The target is the ferrous iron transporter FeoA-like domain-containing protein from Verrucomicrobiota.

Target sequence: MSKDSTTTASMTLADVAPMKKARIRALQDDFAPYERQRLIDLGAVPGTEVQVRGAAAFGGLRAYGLRGAIIGLRQQQAQRILVEEVA

Starting nanobody, numbered sequentially along the chain: QVQLVESGGGVVQTGDSLMLSCTVSGHTSSINFMGWFRQTPRKQREFVAAILRRDDFTIYGNSVKGRFTVSRDNAKNMVYLRMNSLKPEDTAVYFCAVSTDDLLISSRPDSYDYWGQGTQVTVSS

In silico complex, binder last:
């Protein structure tokens, strides 16, 4: 029997497949304070469900639905949002 | 310091197409995205569509996705909304809006700093 404590790479919002949902766990500490606060103001906080709504042809920009709103995030922003999958 | 004037509204029939235009003037250099909202007399403003100023990324409200297209012409400081397959439910006052938010394009009305006066679109049965 294996009883190891494994540090697993955390799933980020950027890892969520198209049309799938996830729940926000945390915003990573390496957001600039202004950027972090703007995401919080839009409702991107722990517990919020987010759905991938669409993607740009270029540039890694994707549309996300959360709390009845739609926001666009670049890949580097989405990589800093920790999530857990929902069913 | 930014003024928005919508045009192109009118009365059309179910199934018709219509293009709205929005002229953006004043201090436009700080604008990062532009969008369209609509409102009926008894409801909050509904998000329709938005587009980034510096690339072609767009977001659409669920009720119009696939039927409406937002676009822009930055050289003319114009924002457009092409509306196809119009339904009576599309009857509303349509507002152009712009945002100086430099981080996130958004469907939330409170993300938009300047608003036009609106243009009426009426879709008859």
């Amino acid at each position: 029997m294996s009883k190891d404590s494994t540090t697993t790479a955390s799933m980020t919002l950027a890892d969520v497949a198209p049309m799938k949902k996830a729940r926000i766990r945390a915003l990573q500490d390496d957001f600039a304070p202004y950027e972090r606060q703007r995401l919080i103001d839009l409702g991107a906080v722990p517990g919020t469900e987010v759905q991938v709504r669409g993607a740009a042809a270029f540039g890694g920009l994707r549309a996300y639905g959360l709390r009845g709103a739609i926001i666009g995030l670049r890949q580097q922003q989405a990589q800093r949002i920790l999530v857990e999958e929902v069913a | 310091q930014v003024q928005l004037v919508e045009s192109g509204g009118g009365v059309v029939q179910t199934g018709d197409s219509l293009m709205l235009s929005c002229t953006v003037s004043g201090h436009t250099s700080s604008i990062n995205f532009m969008g369209w909202f609509r409102q009926t007399p008894r409801k909050q403003r509904e998000f329709v569509a938005a587009i980034l100023r510096r690339d072609d990324f767009t977001i659409y409200g669920n009720s119009v996705k696939g039927r409406f297209t937002v676009s822009r012409d930055n050289a003319k400081n114009m924002v457009y909304l092409r509306m196809n397959s119009l339904k009576p439910e599309d009857t509303a006052v349509y507002f152009c809006a712009v945002s100086t938010d430099d981080l996130l394009i958004s469907s939330r009305p409170d993300s938009y700093d300047y608003w036009g006066q609106g243009t009426q679109v009426t879709v008859s049965s």

All structures and binding outcomes here are computed predictions, with no experiment behind them.

Binder S111, in CDR3, only grazes target L42. Does S111D confer improved recognition of the target?

Result: Yes, predicted recognition improves, and this design becomes the baseline. D111 forms a salt bridge with target R38, which likely explains the gain.

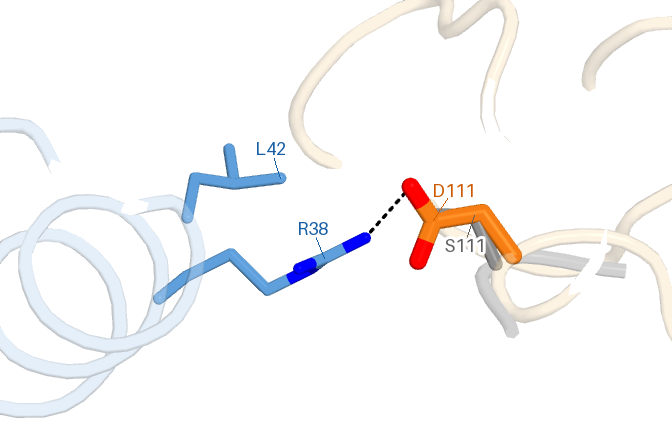
S111D beside target R38 and L42, with the old side chain gray, the new one orange and target residues blue. Here and below, any dashes link polar atoms that lie close in one sampled model; the discussion ignores those that don't recur across predictions.

Binder L103, also in CDR3, rests against target Y34, E35 and R38, and its backbone hydrogen-bonds to Q77. Can you tell whether L103S damages the interface?

Result: Yes, predicted binding suffers greatly. Serine merely brushes R38, and binder L104 loses target L42. In this setting, the loop seems to need leucine's bulk.

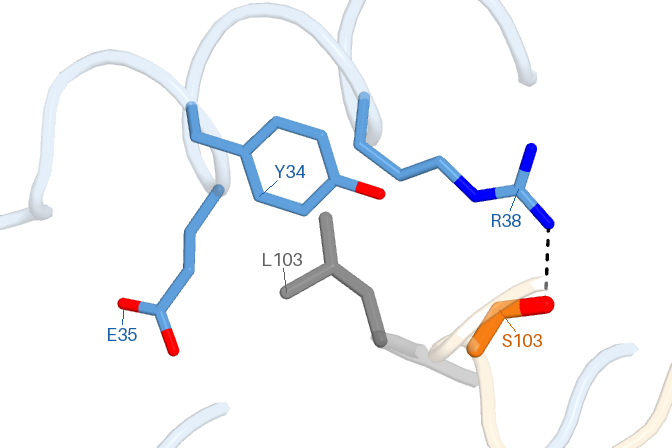
L103S beside target Y34, E35 and R38.

In CDR2, binder D55 skims target L61 and R74, while I59 leans on target I70. Is a design combining D55W and I59R with L103R going to bind worse?

Result: Yes, far worse in the prediction. No reliable pose emerges, so contacts cannot say which replacement is responsible.

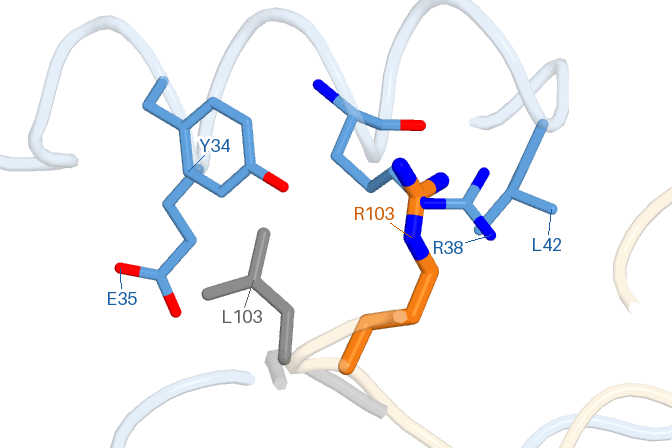
L103R laid onto the baseline pose, with target Y34, E35, R38 and L42.

Binder F57, in CDR2, covers target A57, L61, R62, A63 and G72. Binder L52 grazes target L61, and S106 in CDR3 grazes target I70 and I71. Would L52V, F57R and S106N compromise the binder's hold?

Result: Yes, the modelled hold weakens sharply. The pose shifts, and binder D101 loses its salt bridge to target R38. R57 bonds to the backbone of target G59 but sits near the positive R74. Repulsion may contribute, though the three replacements are not separated.

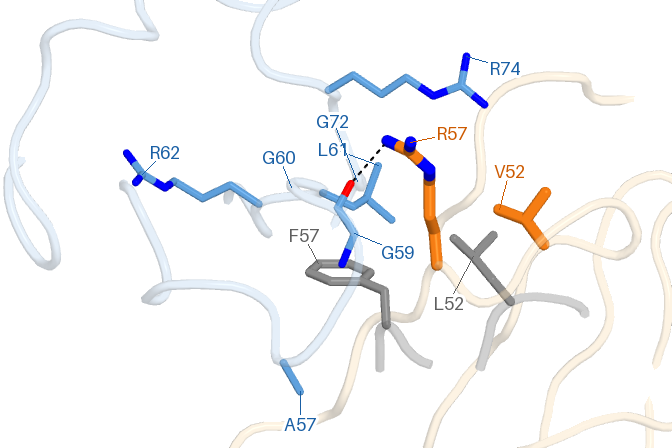
F57R and L52V near target G59, L61 and R74.

Binder S107, in CDR3, lies against target I70 and hydrogen-bonds to its backbone. Does S107N help or hurt when joined by F57V and L103Y at the two packing sites already described?

Result: It hurts predicted binding badly. With three contact points altered and no dependable pose, the cause stays open.

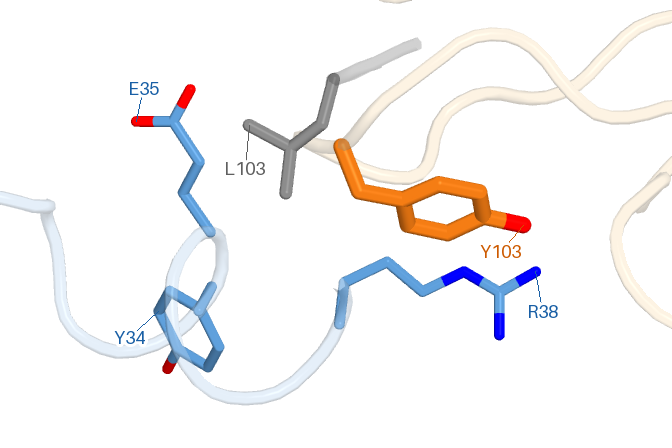
L103Y beside target Y34, E35 and R38.

Binder L104, in CDR3, nestles against target R38, L42 and L73. Binder D55 makes only glancing contact, and D110 none that lasts. Do D55S, L104F and D110E improve recognition?

Result: Yes, computed recognition improves, and all three enter the baseline. F104 keeps leucine's partners and adds target L39, while S55 and E110 make no steady contact. The larger ring plausibly fills this mostly hydrophobic patch better, although it is not tested alone.

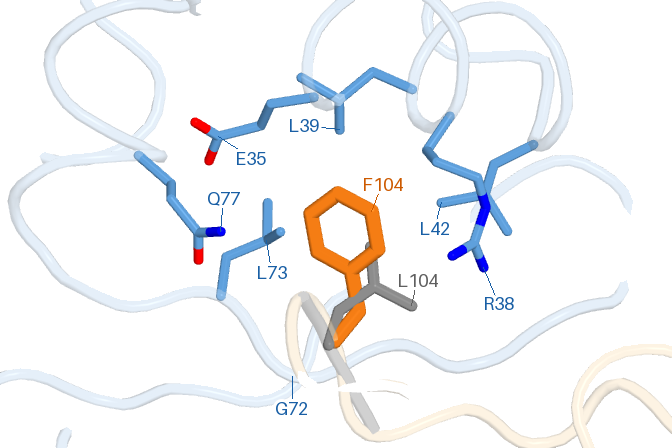
L104F among target R38, L39, L42 and L73.

Binder R108 lies against target L42 and A69 and bonds to the backbone of D41, while binder D111 pairs with target R38. Would you expect R108K and D111Y, with F104Y in the hydrophobic patch, to damage the interface?

Result: Yes, predicted binding suffers heavily. Y111 touches R38 and L42 but cannot form the salt bridge, K108 keeps only A69, and Y104 trades L42 for target Q77. Both the lost charge pair and the rearranged packing may matter.

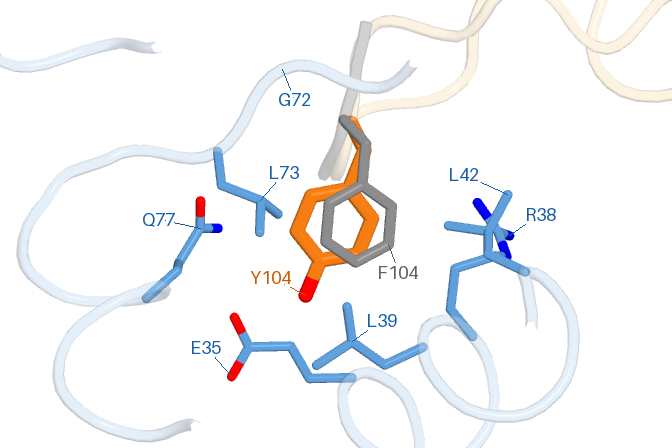
F104Y among target R38, L39, L42, L73 and Q77.

Binder D102 scarcely reaches target R74, whereas F57 and L103 each cover several target residues. Is the F57Y, D102S and L103G design going to bind worse?

Result: Yes, it is predicted to bind much worse. Glycine gives up the packing against target Y34, E35 and R38. Y57 bonds to the backbone of target A63 but loses R62 and G72. Thinner packing at both sites is a likely cause.

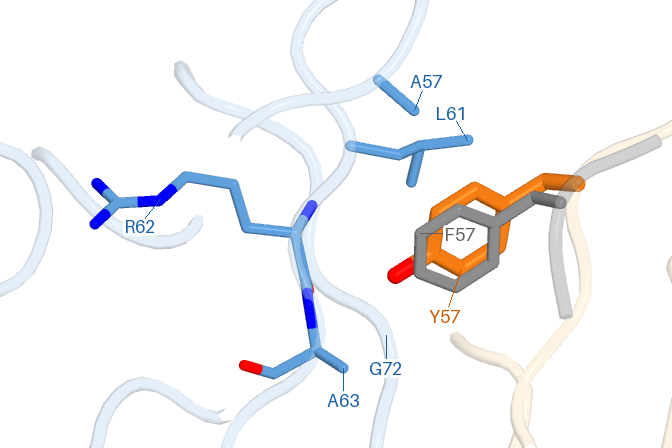
F57Y beside target A57, L61, R62, A63 and G72.

Binder I59 rests on target I70, L103 on the target helix around Y34, and S106 lightly on target I70 and I71. Would I59V, L103I and S106T compromise the hold?

Result: Yes, the predicted hold is far weaker. Yet V59 and I103 keep their packing partners, and T106 settles against I71. Position 103 loses backbone hydrogen bonds to target R74 and Q77, but the contacts do not clearly explain so large a drop.

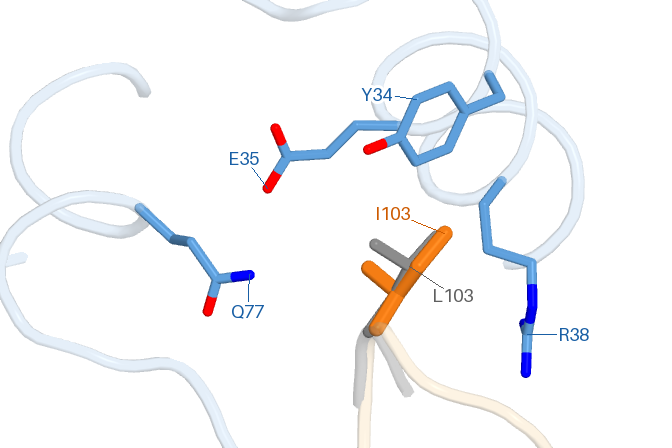
L103I beside target Y34, E35, R38 and Q77.

Binder E110, in CDR3, has no lasting target contact. Does E110D help or hurt?

Result: Neither, as modelled, and the baseline keeps E110. D110 has no steady partner either. This reversal suggests that the earlier gain came from L104F or D55S.

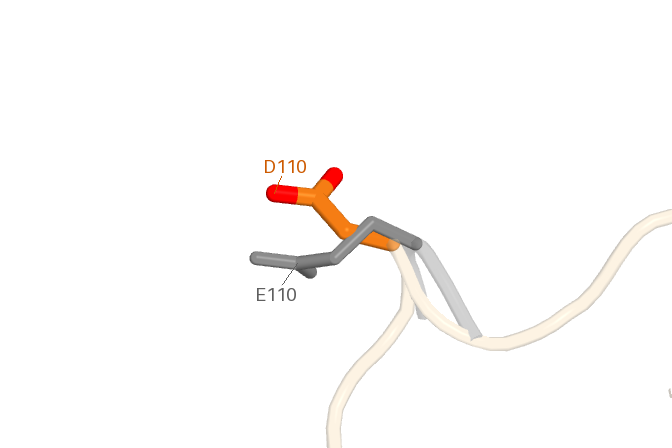
E110D, with no target residue close enough to draw.

Binder S106 sits at the edge of contact with target I70 and I71. Does S106T alone improve recognition?

Result: No; predicted recognition is essentially unaffected, and the baseline stands. The added methyl group meets I71, while binder L103 loses its backbone bonds to target R74 and Q77. Those bonds thus look dispensable, and suspicion for the earlier drop moves to I59V, L103I or the combination.

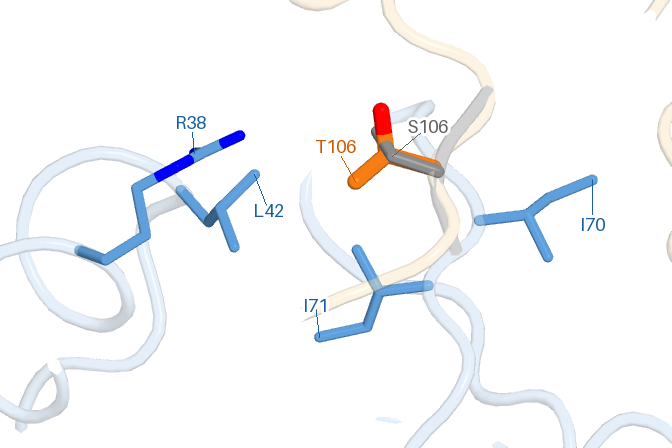
S106T near target I70 and I71.

Binder D56, in CDR2, has no steady partner on the target. Can you tell whether D56G damages the interface?

Result: No, binding is expected to hold about level, and the baseline is unchanged. Glycine makes no steady contact either, so the side chain appears unnecessary. Elsewhere, binder F104 gains target I71 and binder F57 loses target G72.

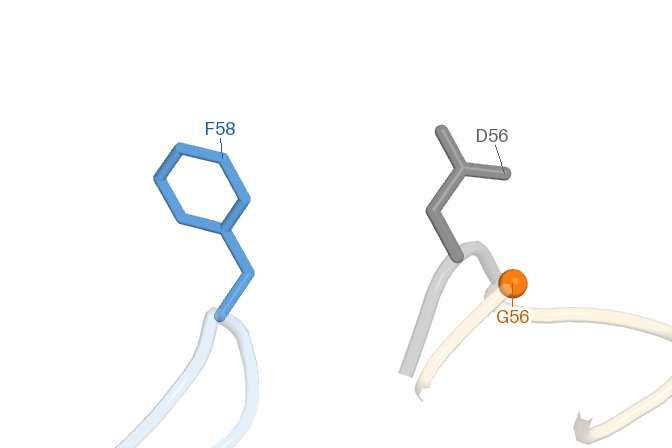
D56G near target F58.

Binder L103 still lies against target Y34, E35 and R38, while D56 and S106 touch little or nothing. Is a design with D56G, L103S and S106T going to bind worse?

Result: No, it is predicted to bind better, and it becomes the baseline. S103 touches Y34 and E35 and keeps the backbone bond to target Q77. Binder D101 gains packing and a hydrogen bond with Y34, and F104 reaches target I71.

Separately, two of these replacements are neutral, and L103S is very harmful in an earlier baseline. Perhaps serine gives D101 room to reach Y34 once F104 anchors the loop, but the gain can be assigned only to the combination.

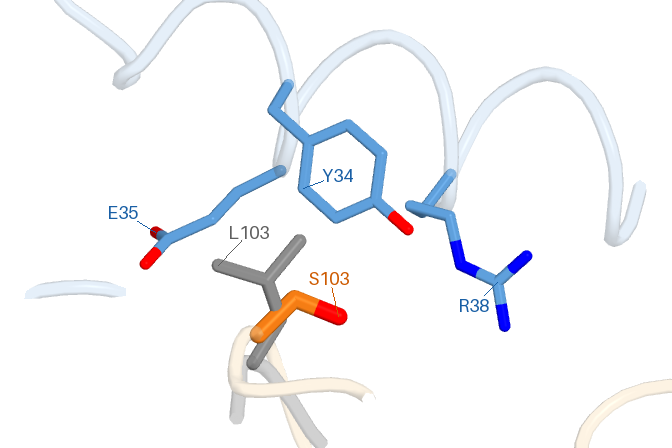
L103S with target Y34, E35 and R38.

Binder F57 now spreads over target A57, L61, R62 and A63. Would F57N compromise the hold?

Result: Yes, the modelled hold weakens. Of those four, asparagine retains only L61. A new hydrogen bond to the backbone of target F58 apparently cannot repay the loss of the ring's broad surface.

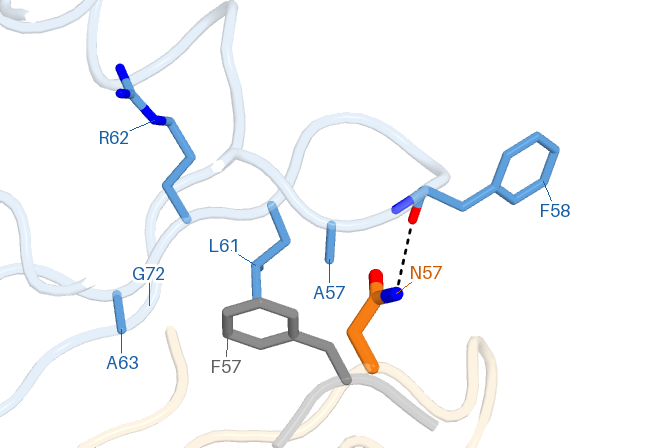
F57N beside target A57, F58, L61, R62 and A63.

With the same ring covering the same four target residues, does F57D help or hurt?

Result: It hurts predicted binding. Aspartate also keeps only target L61, and several CDR3 contacts rearrange. Again, a small polar side chain seems unable to cover this surface.

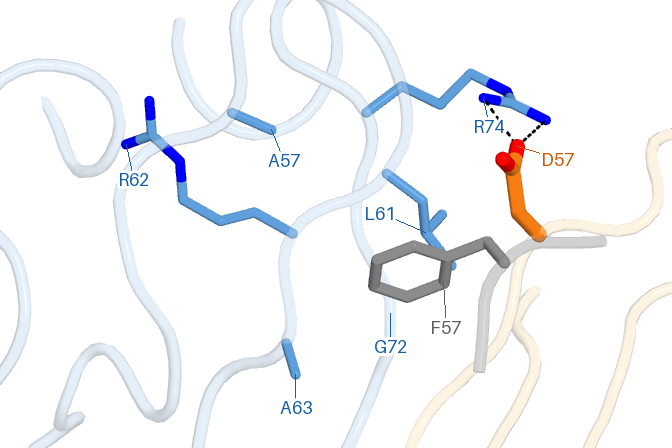
F57D beside target A57, L61, R62, A63 and R74.

Binder S107 fits against target I70, bonding to its backbone through both main chain and side chain. Does S107T improve recognition?

Result: No, predicted recognition worsens greatly. Threonine keeps those contacts, but in the binder's framework F47 loses I70 and K65 loses its bond to the backbone of target R53. The extra methyl group may nudge the framework away from the target.

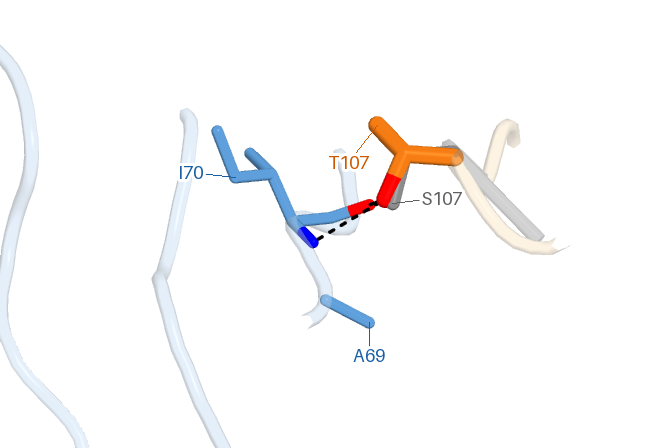
S107T beside target A69 and I70.

Binder F104 sits among target R38, L39, L42, I71 and L73. Binder S103 meets target Y34 and E35, and L52 grazes target L61. Would you expect L52R, S103N and F104E to damage the interface?

Result: Yes, computed binding suffers. E104 forms a salt bridge with R38 but lies near the negative E35 and loses L39, I71 and L73. N103 moves onto R38, R52 still only grazes L61, and binder D101 loses Y34 and its salt bridge. Charge in a hydrophobic patch is a plausible cause, though not an isolated one.

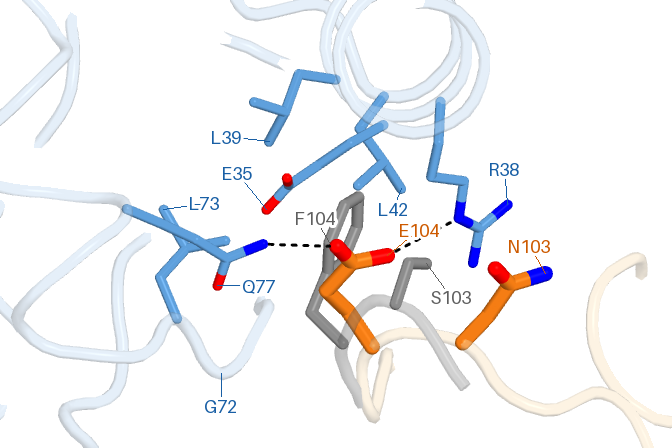
F104E and S103N among target E35, R38, L39, L42 and L73.

Binder I105 pairs backbone to backbone with target G72, I59 rests on target I70, and D111 bridges to target R38. Is the I59H, I105L and D111N design going to bind worse?

Result: Yes, far worse by prediction. Asparagine removes a charge that appears useful, but without a trustworthy pose the blame cannot be divided.

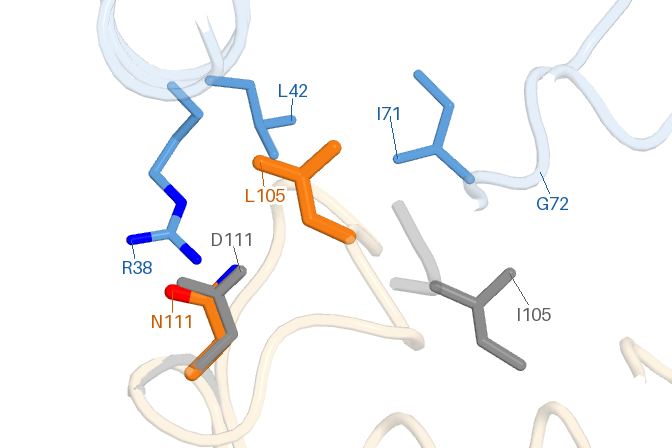
I105L and D111N laid onto the baseline pose, with target R38, L42, I71 and G72.

The best design overall carries D55S, D56G, L103S, L104F, S106T, D110E and S111D. It is predicted to bind far better than the starting nanobody, with a confidently modelled interface.

Its sequence: QVQLVESGGGVVQTGDSLMLSCTVSGHTSSINFMGWFRQTPRKQREFVAAILRRSGFTIYGNSVKGRFTVSRDNAKNMVYLRMNSLKPEDTAVYFCAVSTDDSFITSRPEDYDYWGQGTQVTVSS

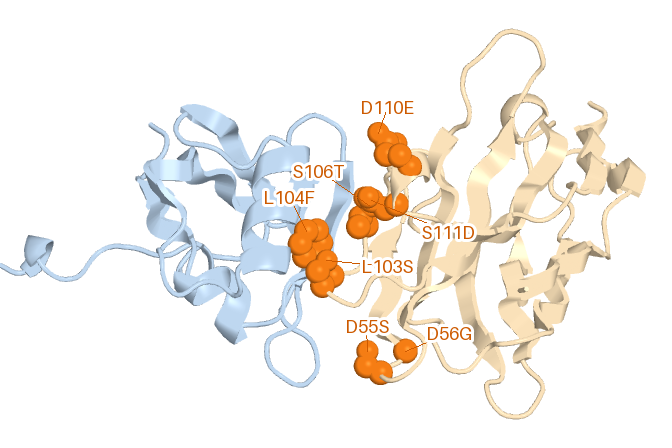
The whole final complex, with the target pale blue, the binder pale orange and side chains that differ from the start as orange spheres.

So what does this target want from a binder? The predictions favor acidic residues at binder positions 101 and 111 to pair with target R38, and two phenylalanines: F104 in the patch formed by target L39, L42, I71 and L73, and F57 across target A57 and L61 to A63. They also favor keeping the backbone pairing of binder I105 and S107 with target G72 and I70, with a small serine at 107. Around these, binder F47 and I59 cover target I70, R108 rests on target L42 and A69, and framework Y60, N62 and K65 bond to target R53.

Binder positions 56, 106 and 110 tolerate the single replacements tried. Position 103 depends on its surroundings, with serine favored only in the design that also has G56, F104 and T106. The predictions argue against small polar residues at 57, threonine at 107 and, less certainly, adding charge at 104 or removing it at 111.